Designing a nanobody against a DNA gyrase inhibitor

A surface that mixes acidic side chains with nonpolar ones poses a chemical problem: a binder must cover the greasy parts without stripping water from carboxylates and leaving them unpartnered. The site considered here, on a DNA gyrase inhibitor from Eubacteriales, was such a surface. Nothing was tested at the bench; all structures and effects on binding were computed.

Target sequence: MVEESSFSHGVTLDALDNAGKLITVENLDSFTVIYERKKGNYHQLPLEWCRFIEKYEHLATEETLYMECTIDDPTITDEDHCMYDLCQTVSSEQLVLKKNEHILLQNFQGGKYAAYHFKGFSQFLFMVYQEIFCRWFSKTGNQLDERRPIFDIYRLVGEDGYMEIDICFPLK

Starting nanobody, 112 residues: EVQLVESGGGLVQAGGSLRLSCVASGINVRTHYLAWYRQPPGNERDWVATIYRIYISYADSVKGRFTVSRDNAKNTLYLQMNSLEPEDTATYYCWDAKHDIWGQGTLVTVSS

Computed backbone of the complex, before any changes:
């Protein structure tokens, strides 16, 4: 793993100007997820992920993606009362096999997304939103599809707040 | 058959770096609960780090110095060890929790 110095470069003014190169445009199929709605302090998120993954391991495959969808805006809602969904993808084939389980499901509409490939500490996530909304949309002419949720695909999450995630912004 | 084979150990001076490898067969490093442990001479095995799908954690004694990573194409788990101290001297093992399988270990000696 690269030392803190490379992630520190990610928060400099030069790094903000170059952050647009970390954005790819993706077309995603619609998908279904198993989810659990969580309430509380985001500092416990890595442990909540560990518990969630273990709980639903019997439904997971090598193709499973893990996603988080924020329900409450943490800039408005007190951090101890923020709500968010932890999700894992599931195939229709798996759903038929698991119909006797008490599992909460939701569907995410496919389509065009801008995926911001973030690697760094969670306290720097605000820079992602500044880059996408203040620069990238204007530069590319893309528009947020406000009818679909923003969600994060997790690749790595550590107890120290380090993460590797794809922040997916739905596009019109 | 599940097998884990560690390599990359050796003699290094304090402050140095080493990268250990754990080549897995019969399991998938991307999906399995895998851990690094170390056994200092004359002591019990100590947990070093865990990786399980997207989740990763480190023992306090190695945070900021050691990094776990994976190469899914080579089905290999890595432990990058930086700023090594004599107290890091140990035989390092990788472990697969599901099958309770250990590798043979690779010896790391850190000299002052």
């Amino acid at each position: 793993m690269v030392e803190e110095s490379s992630f520190s470069h990610g928060v400099t003014l030069d790094a903000l100007d170059n952050a647009g190169k970390l954005i790819t445009v993706e077309n995603l199929d619609s998908f279904t997820v198993i989810y659990e709605r969580k309430k509380g302090n985001y500092h416990q998120l890595p442990l909540e992920w560990c518990r969630f993954i273990e709980k639903y391991e019997h439904l997971a495959t090598e193709e499973t993606l893990y996603m988080e969808c924020t329900i409450d805006d943490p800039t408005i809602t007190d951090e101890d009362h923020c709500m968010y969904d932890l999700c894992q993808t599931v195939s229709s084939e798996q759903l038929v096999l698991k119909k006797n389980e008490h599992i909460l499901l939701q569907n995410f509409q496919g389509g065009k997304y801008a995926a911001y490939h973030f690697k760094g500490f969670s306290q720097f996530l605000f820079m992602v939103y500044q880059e996408i909304f203040c620069r990238w949309f204007s530069k590319t002419g893309n528009q947020l599809d406000e009818r679909r949720p923003i969600f994060d695909i997790y690749r790595l999450v550590g107890e120290d707040g380090y993460m590797e995630i794809d922040i997916c912004f739905p596009l019109k | 058959e599940v097998q884990l084979v560690e390599s990359g150990g050796g003699l290094v001076q304090a402050g140095g770096s080493l990268r250990l490898s754990c080549v897995a067969s019969g399991i998938n490093v991307r999906t399995h609960y895998l851990a690094w442990y170390r056994q200092p001479p004359g002591n019990e095995r100590d947990w070093v780090a865990t990786i399980y799908r997207i989740y990763i954690s480190y023992a306090d004694s190695v945070k900021g110095r050691f990094t776990v990573s994976r190469d899914n194409a080579k089905n290999t788990l890595y432990l990058q060890m930086n700023s090594l101290e004599p107290e890091d001297t140990a035989t390092y093992y990788c472990w697969d929790a599901k099958h309770d399988i250990w590798g043979q270990g690779t010896l790391v000696t850190v000299s002052s």

Numbering runs sequentially along each chain, not by an antibody scheme. In the starting model, the binder's CDR2 loop supplied most of the interface, with Tyr52 through Ser57 lying against a target helix, neighbouring strands and loops. From CDR1, Asn28, Arg30 and Thr31 met target Glu62. Each step edited the best design so far, called the baseline.

The first edit, I54Q, was predicted to be strongly detrimental to binding relative to the baseline. Binder Ile54 had nestled among target Trp49, Ile53, Tyr66, Tyr154, Arg155 and Val157, with a hydrogen bond between its backbone and that of Val157. The glutamine variant could not be placed reliably, plausibly because an amide is costly to bury in a largely nonpolar pocket.

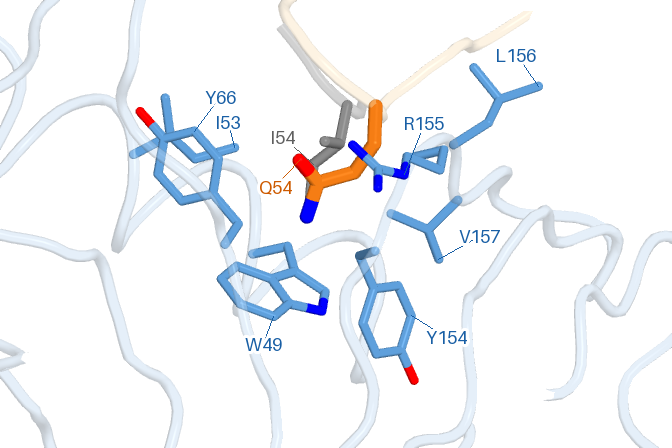
I54Q is laid onto the earlier pose, with the old side chain gray, the new one orange, and target residues including Trp49, Ile53 and Tyr66 blue. Here and below, any dashes link polar atoms that lie close in one sampled model; the text follows the consensus of the predictions, so the two can differ.

One would expect the I54A variant to bind far more weakly than the baseline. No dependable complex emerged. Alanine is nonpolar, but its methyl group probably left most of the isoleucine's space empty.

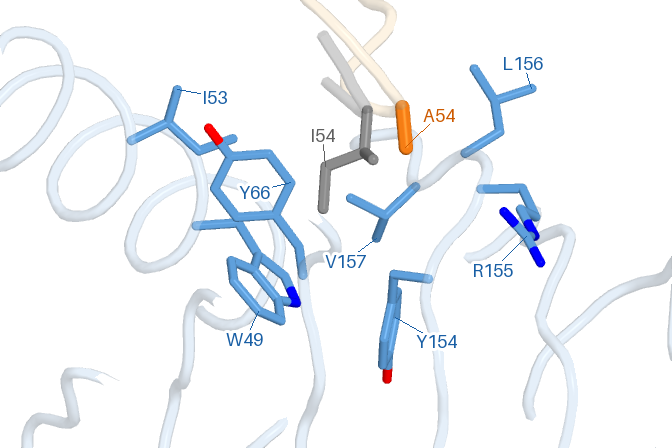
I54A is laid onto the earlier pose beside target Trp49, Tyr66 and Tyr154.

The predicted annotation for I54S was strongly affinity-reducing. Serine, both small and polar, presumably combined the two previous drawbacks, and its binding mode was likewise uncertain.

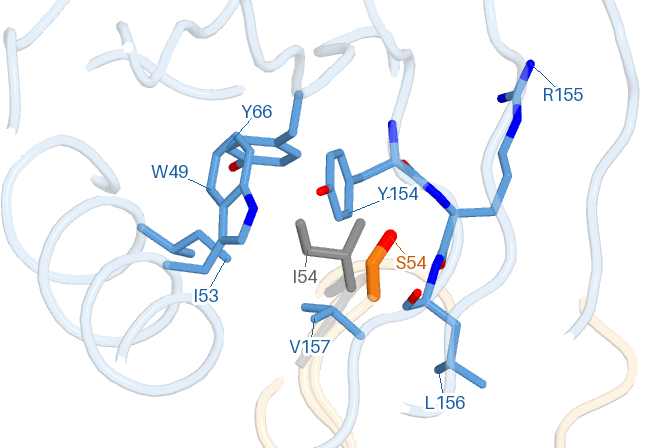
I54S is laid onto the earlier pose near target Ile53, Tyr66 and Val157.

R53N+S57Y was computed to be highly detrimental relative to the baseline. Binder Arg53 had rested against target Ile53 and Tyr66, formed a salt bridge with Glu57, and hydrogen-bonded to Tyr66 and the Thr61 backbone. Binder Ser57 had touched target Glu159. The variant had no convincing placement, and the effects of its two edits could not be separated.

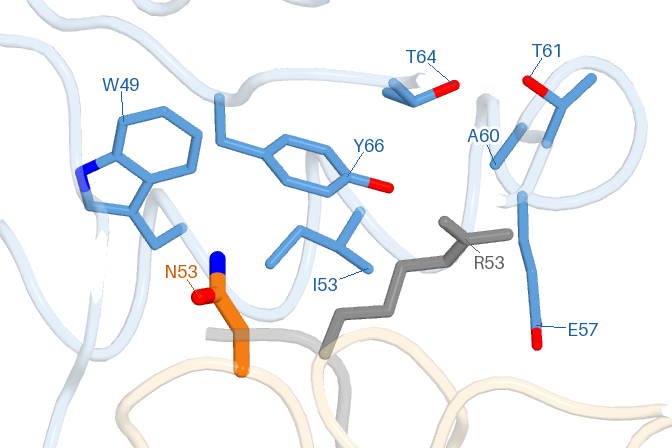
R53N is shown with target Ile53, Glu57, Thr61 and Tyr66.

One would expect R53L to bind much more weakly than the baseline. Leucine could mimic the arginine's hydrocarbon stem but not its charged, hydrogen-bonding tip, which may explain why the model settled on no clear complex.

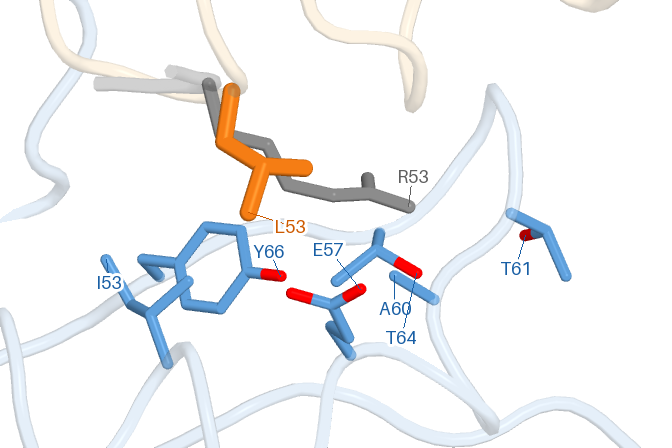
R53L is shown among target Ile53, Glu57 and Tyr66.

For I54V, the prediction was reduced affinity, though less severely than with the earlier edits there. Valine kept the backbone bond to target Val157 and still reached Tyr66, Tyr154 and Arg155, but lost the packing against Trp49, Ile53 and Val157. Elsewhere, binder Arg30 gained a hydrogen bond to the target Thr64 backbone, binder Tyr52 left target Glu54, and binder Arg53 lost its hydrogen bond to target Tyr66. Removing a single carbon apparently left the pocket underfilled.

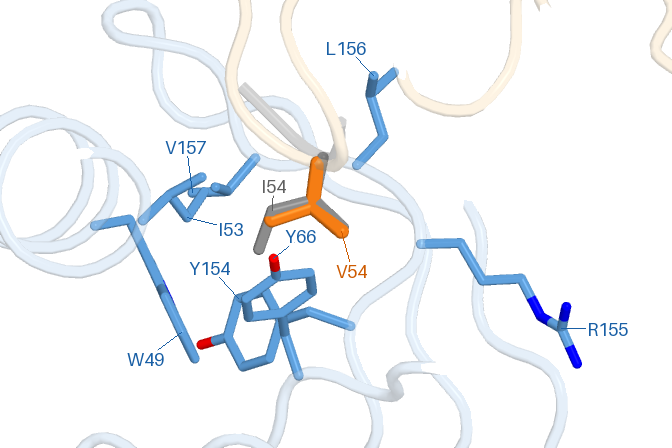
I54V is shown with target Trp49, Ile53, Tyr66 and Val157.

R53T+Y55W was predicted to harm binding greatly, and yielded no trustworthy arrangement. Binder Tyr55 had lain against target Pro46, Cys50 and Glu159, hydrogen-bonding to that glutamate. Since replacing Arg53 alone had already been very costly, this step said little about tryptophan.

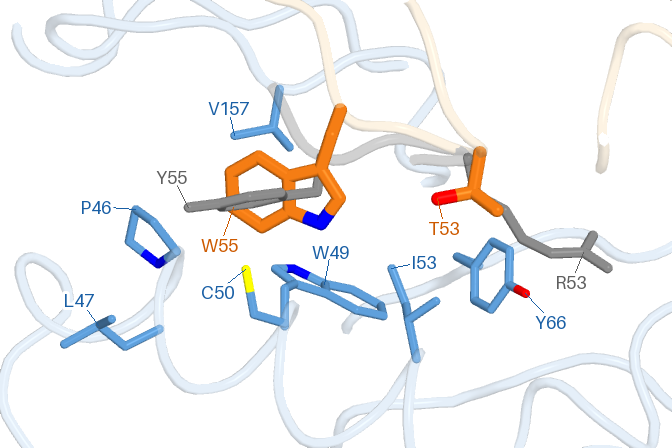
R53T+Y55W is shown near target Pro46, Cys50, Ile53 and Tyr66.

One would expect T31R, in CDR1, to bind far more weakly than the baseline. Like the threonine, the arginine touched target Glu62, and it added a salt bridge to Glu57 and a hydrogen bond to the Ala60 backbone. Binder Asn28 also gained packing against Glu62. These contacts did not explain the loss, a reminder that added interactions need not make a better design.

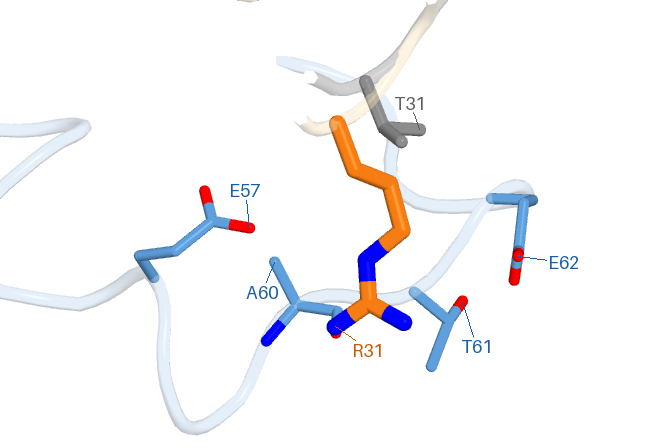
T31R is shown with target Glu57, Ala60 and Glu62.

The computed annotation for R53K was sharply affinity-reducing, and the variant could not be positioned with confidence. Lysine preserved the charge, so the site seemed to need more: arginine's reach and flat guanidinium group, able to engage target Glu57 and the Thr61 backbone together.

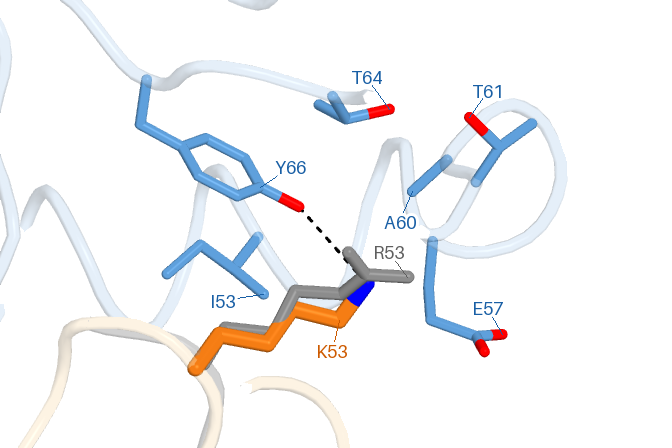
R53K is shown beside target Glu57, Thr61 and Tyr66.

Y55F was modelled as very detrimental relative to the baseline, with no reliable complex. The edit removed only a hydroxyl, suggesting that the tyrosine's hydrogen bond to target Glu159 mattered and that the ring alone was insufficient.

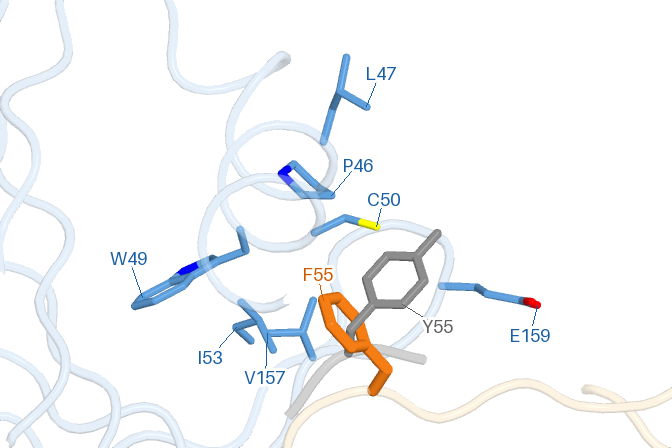
Y55F is shown with target Pro46, Cys50 and Glu159.

One would expect I54V+Y55R to bind much less tightly than the baseline. Arginine might in principle have paired with target Glu159, but no credible placement emerged. Valine alone had been less damaging, so losing binder Tyr55 probably added to the harm.

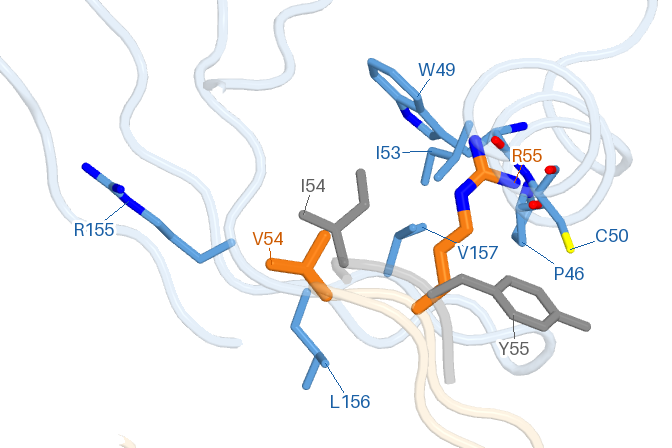
I54V+Y55R is laid onto the earlier pose near target Pro46, Trp49, Cys50 and Val157.

T31A was predicted to be affinity-reducing. Alanine still touched target Glu62, and binder Asn28 gained packing there, but binder Tyr52 parted from target Glu54 and binder Arg53 lost its hydrogen bond to target Tyr66. With both a larger and a smaller residue faring worse, threonine may have helped seat the loops.

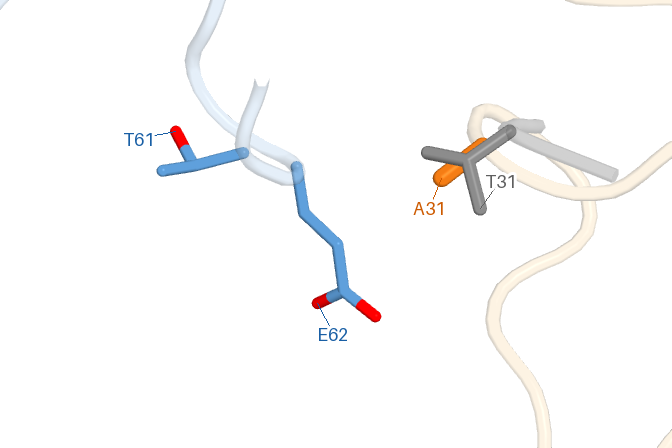
T31A is shown beside target Thr61 and Glu62.

Y33R was predicted to be beneficial for binding relative to the baseline, which until then had been the starting design. In CDR1, Tyr33 had made no lasting target contact, whereas arginine formed a salt bridge with Glu54 on the target helix. That charge pair apparently outweighed the loss of the hydrogen bond between binder Arg53 and target Tyr66. Y33R was carried forward.

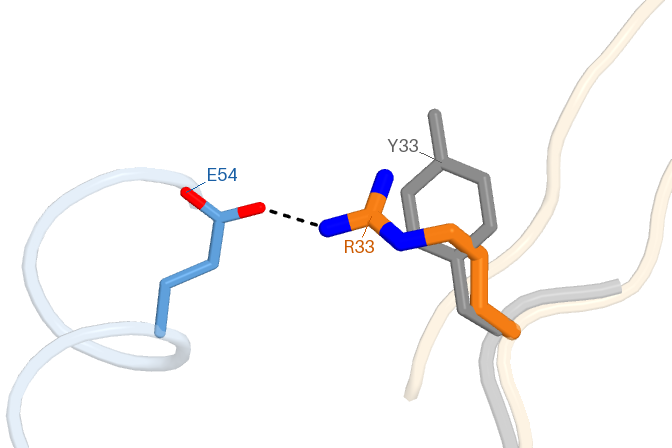
Y33R is shown with target Glu54.

One would expect R53I to bind far more weakly than this new baseline. Isoleucine retained the packing against target Ile53 and Tyr66, and binder Asn28 gained packing against target Glu62, but the links to target Glu57 and the Thr61 backbone vanished. This pointed again to the importance of the arginine's polar tip.

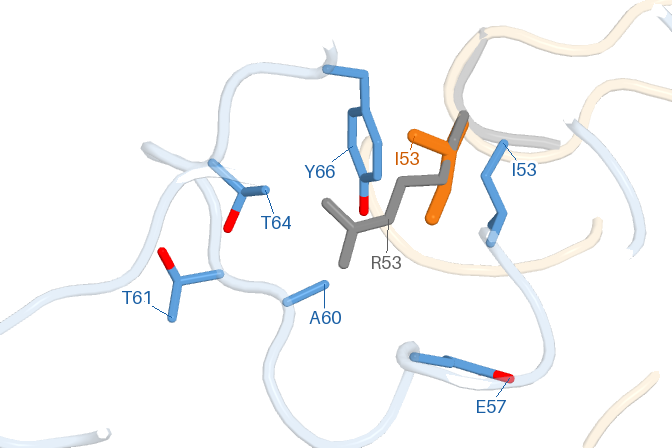
R53I is shown among target Ile53, Glu57, Thr61 and Tyr66.

For R53L, now made on the Y33R baseline, the predicted annotation was strongly affinity-reducing. The complex was again unresolved, so the arginine at binder position 33 seemed no substitute for the one at 53.

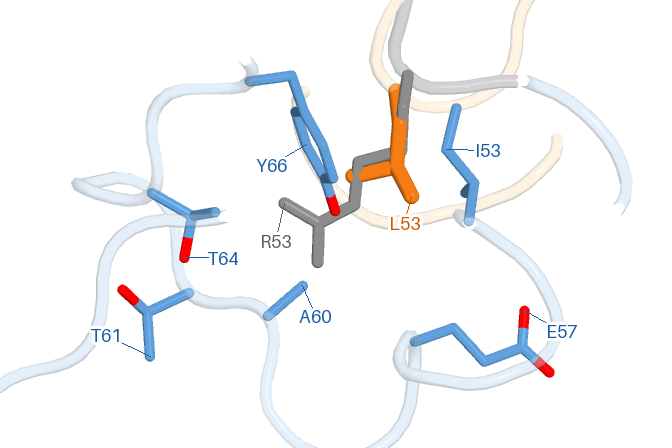
R53L is shown near target Ile53, Glu57 and Tyr66.

R30K+H99T was computed to benefit binding. Binder Lys30 kept the arginine's hydrogen bond to the target Glu62 backbone and also settled against that residue. Position 99, in CDR3, had no persistent target contact before or after. The visible change was thus at position 30, but neither edit was tried alone, and an indirect effect of Thr99 remained possible. Both joined the baseline.

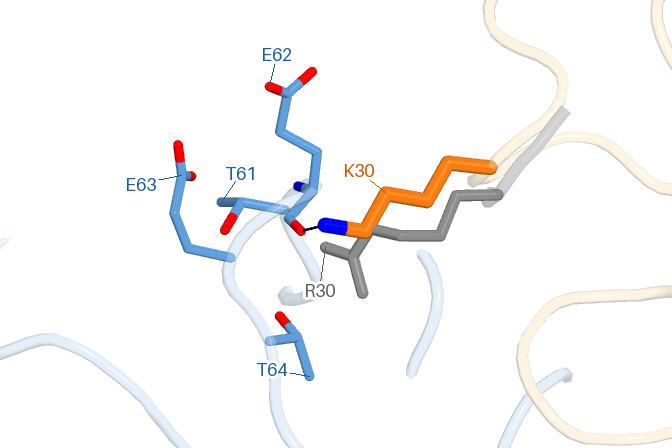
R30K is shown with target Thr61, Glu62, Glu63 and Thr64.

One would expect the S57G variant to bind more tightly than the baseline. Serine had rested against target Glu159, which glycine only grazed, while neighbouring binder Tyr58 gained contact with target Asp160. Removing the side chain, or freeing the backbone, may have let this stretch fit the target loop better. The edit was kept.

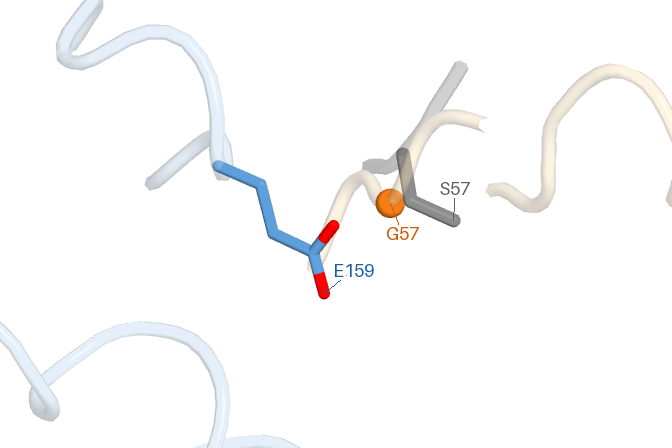
S57G is shown beside target Glu159.

The prediction for I54M was a large reduction in affinity. Methionine touched the same target residues as isoleucine and kept the backbone bond to Val157, so the contacts offered no explanation. Possibly a flexible, unbranched chain filled the pocket less snugly or cost more to immobilize.

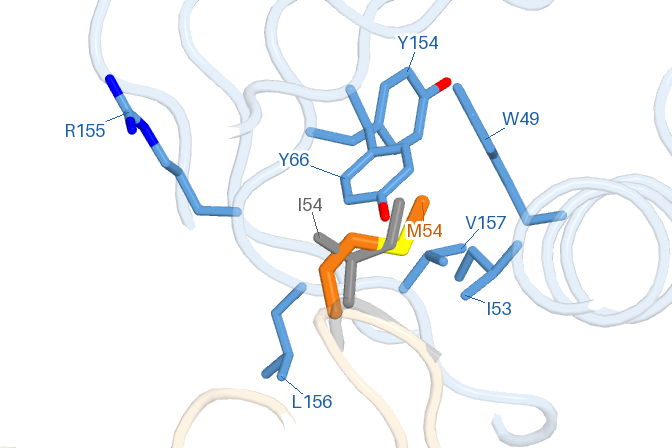
I54M is shown among target Trp49, Ile53, Tyr66 and Tyr154.

The best design overall carried R30K+Y33R+S57G+H99T. It was predicted to bind far better than the start, through a confidently modelled interface.

Final sequence: EVQLVESGGGLVQAGGSLRLSCVASGINVKTHRLAWYRQPPGNERDWVATIYRIYIGYADSVKGRFTVSRDNAKNTLYLQMNSLEPEDTATYYCWDAKTDIWGQGTLVTVSS

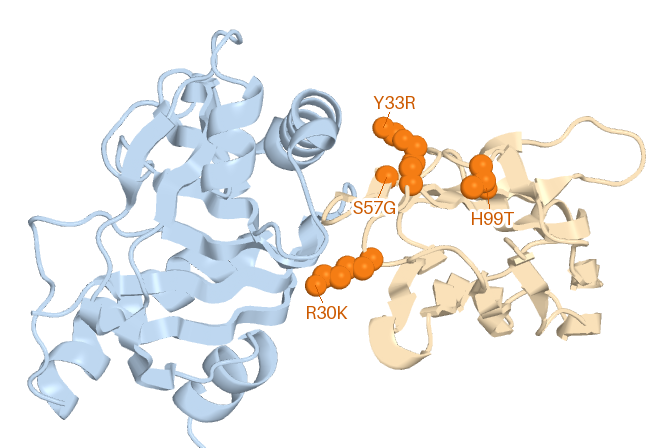
The whole final complex is shown with the target pale blue, the binder pale orange, and side chains that differ from the start as orange spheres.

The predictions favored a binder built around three CDR2 residues: arginine at 53 to join target Glu57 and the Thr61 backbone, isoleucine at 54 to fill the pocket by target Trp49 and Tyr66, and tyrosine at 55 to offer its hydroxyl to target Glu159. Binder Tyr52 supported them on the helix, and the backbones of binder Ile54 and Ile56 paired with target Val157.

Around that core, they favored arginine at 33 facing target Glu54, threonine at 31, glycine at 57, and Lys30 together with Thr99. In the final model, binder Tyr58 and framework Lys63 also engaged target Glu159 and Asp160. The changes to avoid were polar, smaller or more flexible residues at 54, loss of the guanidinium at 53 or the hydroxyl at 55, and positive charge added without regard to position: on this acidic surface, a new arginine was predicted to help at 33 and to do great harm at 31.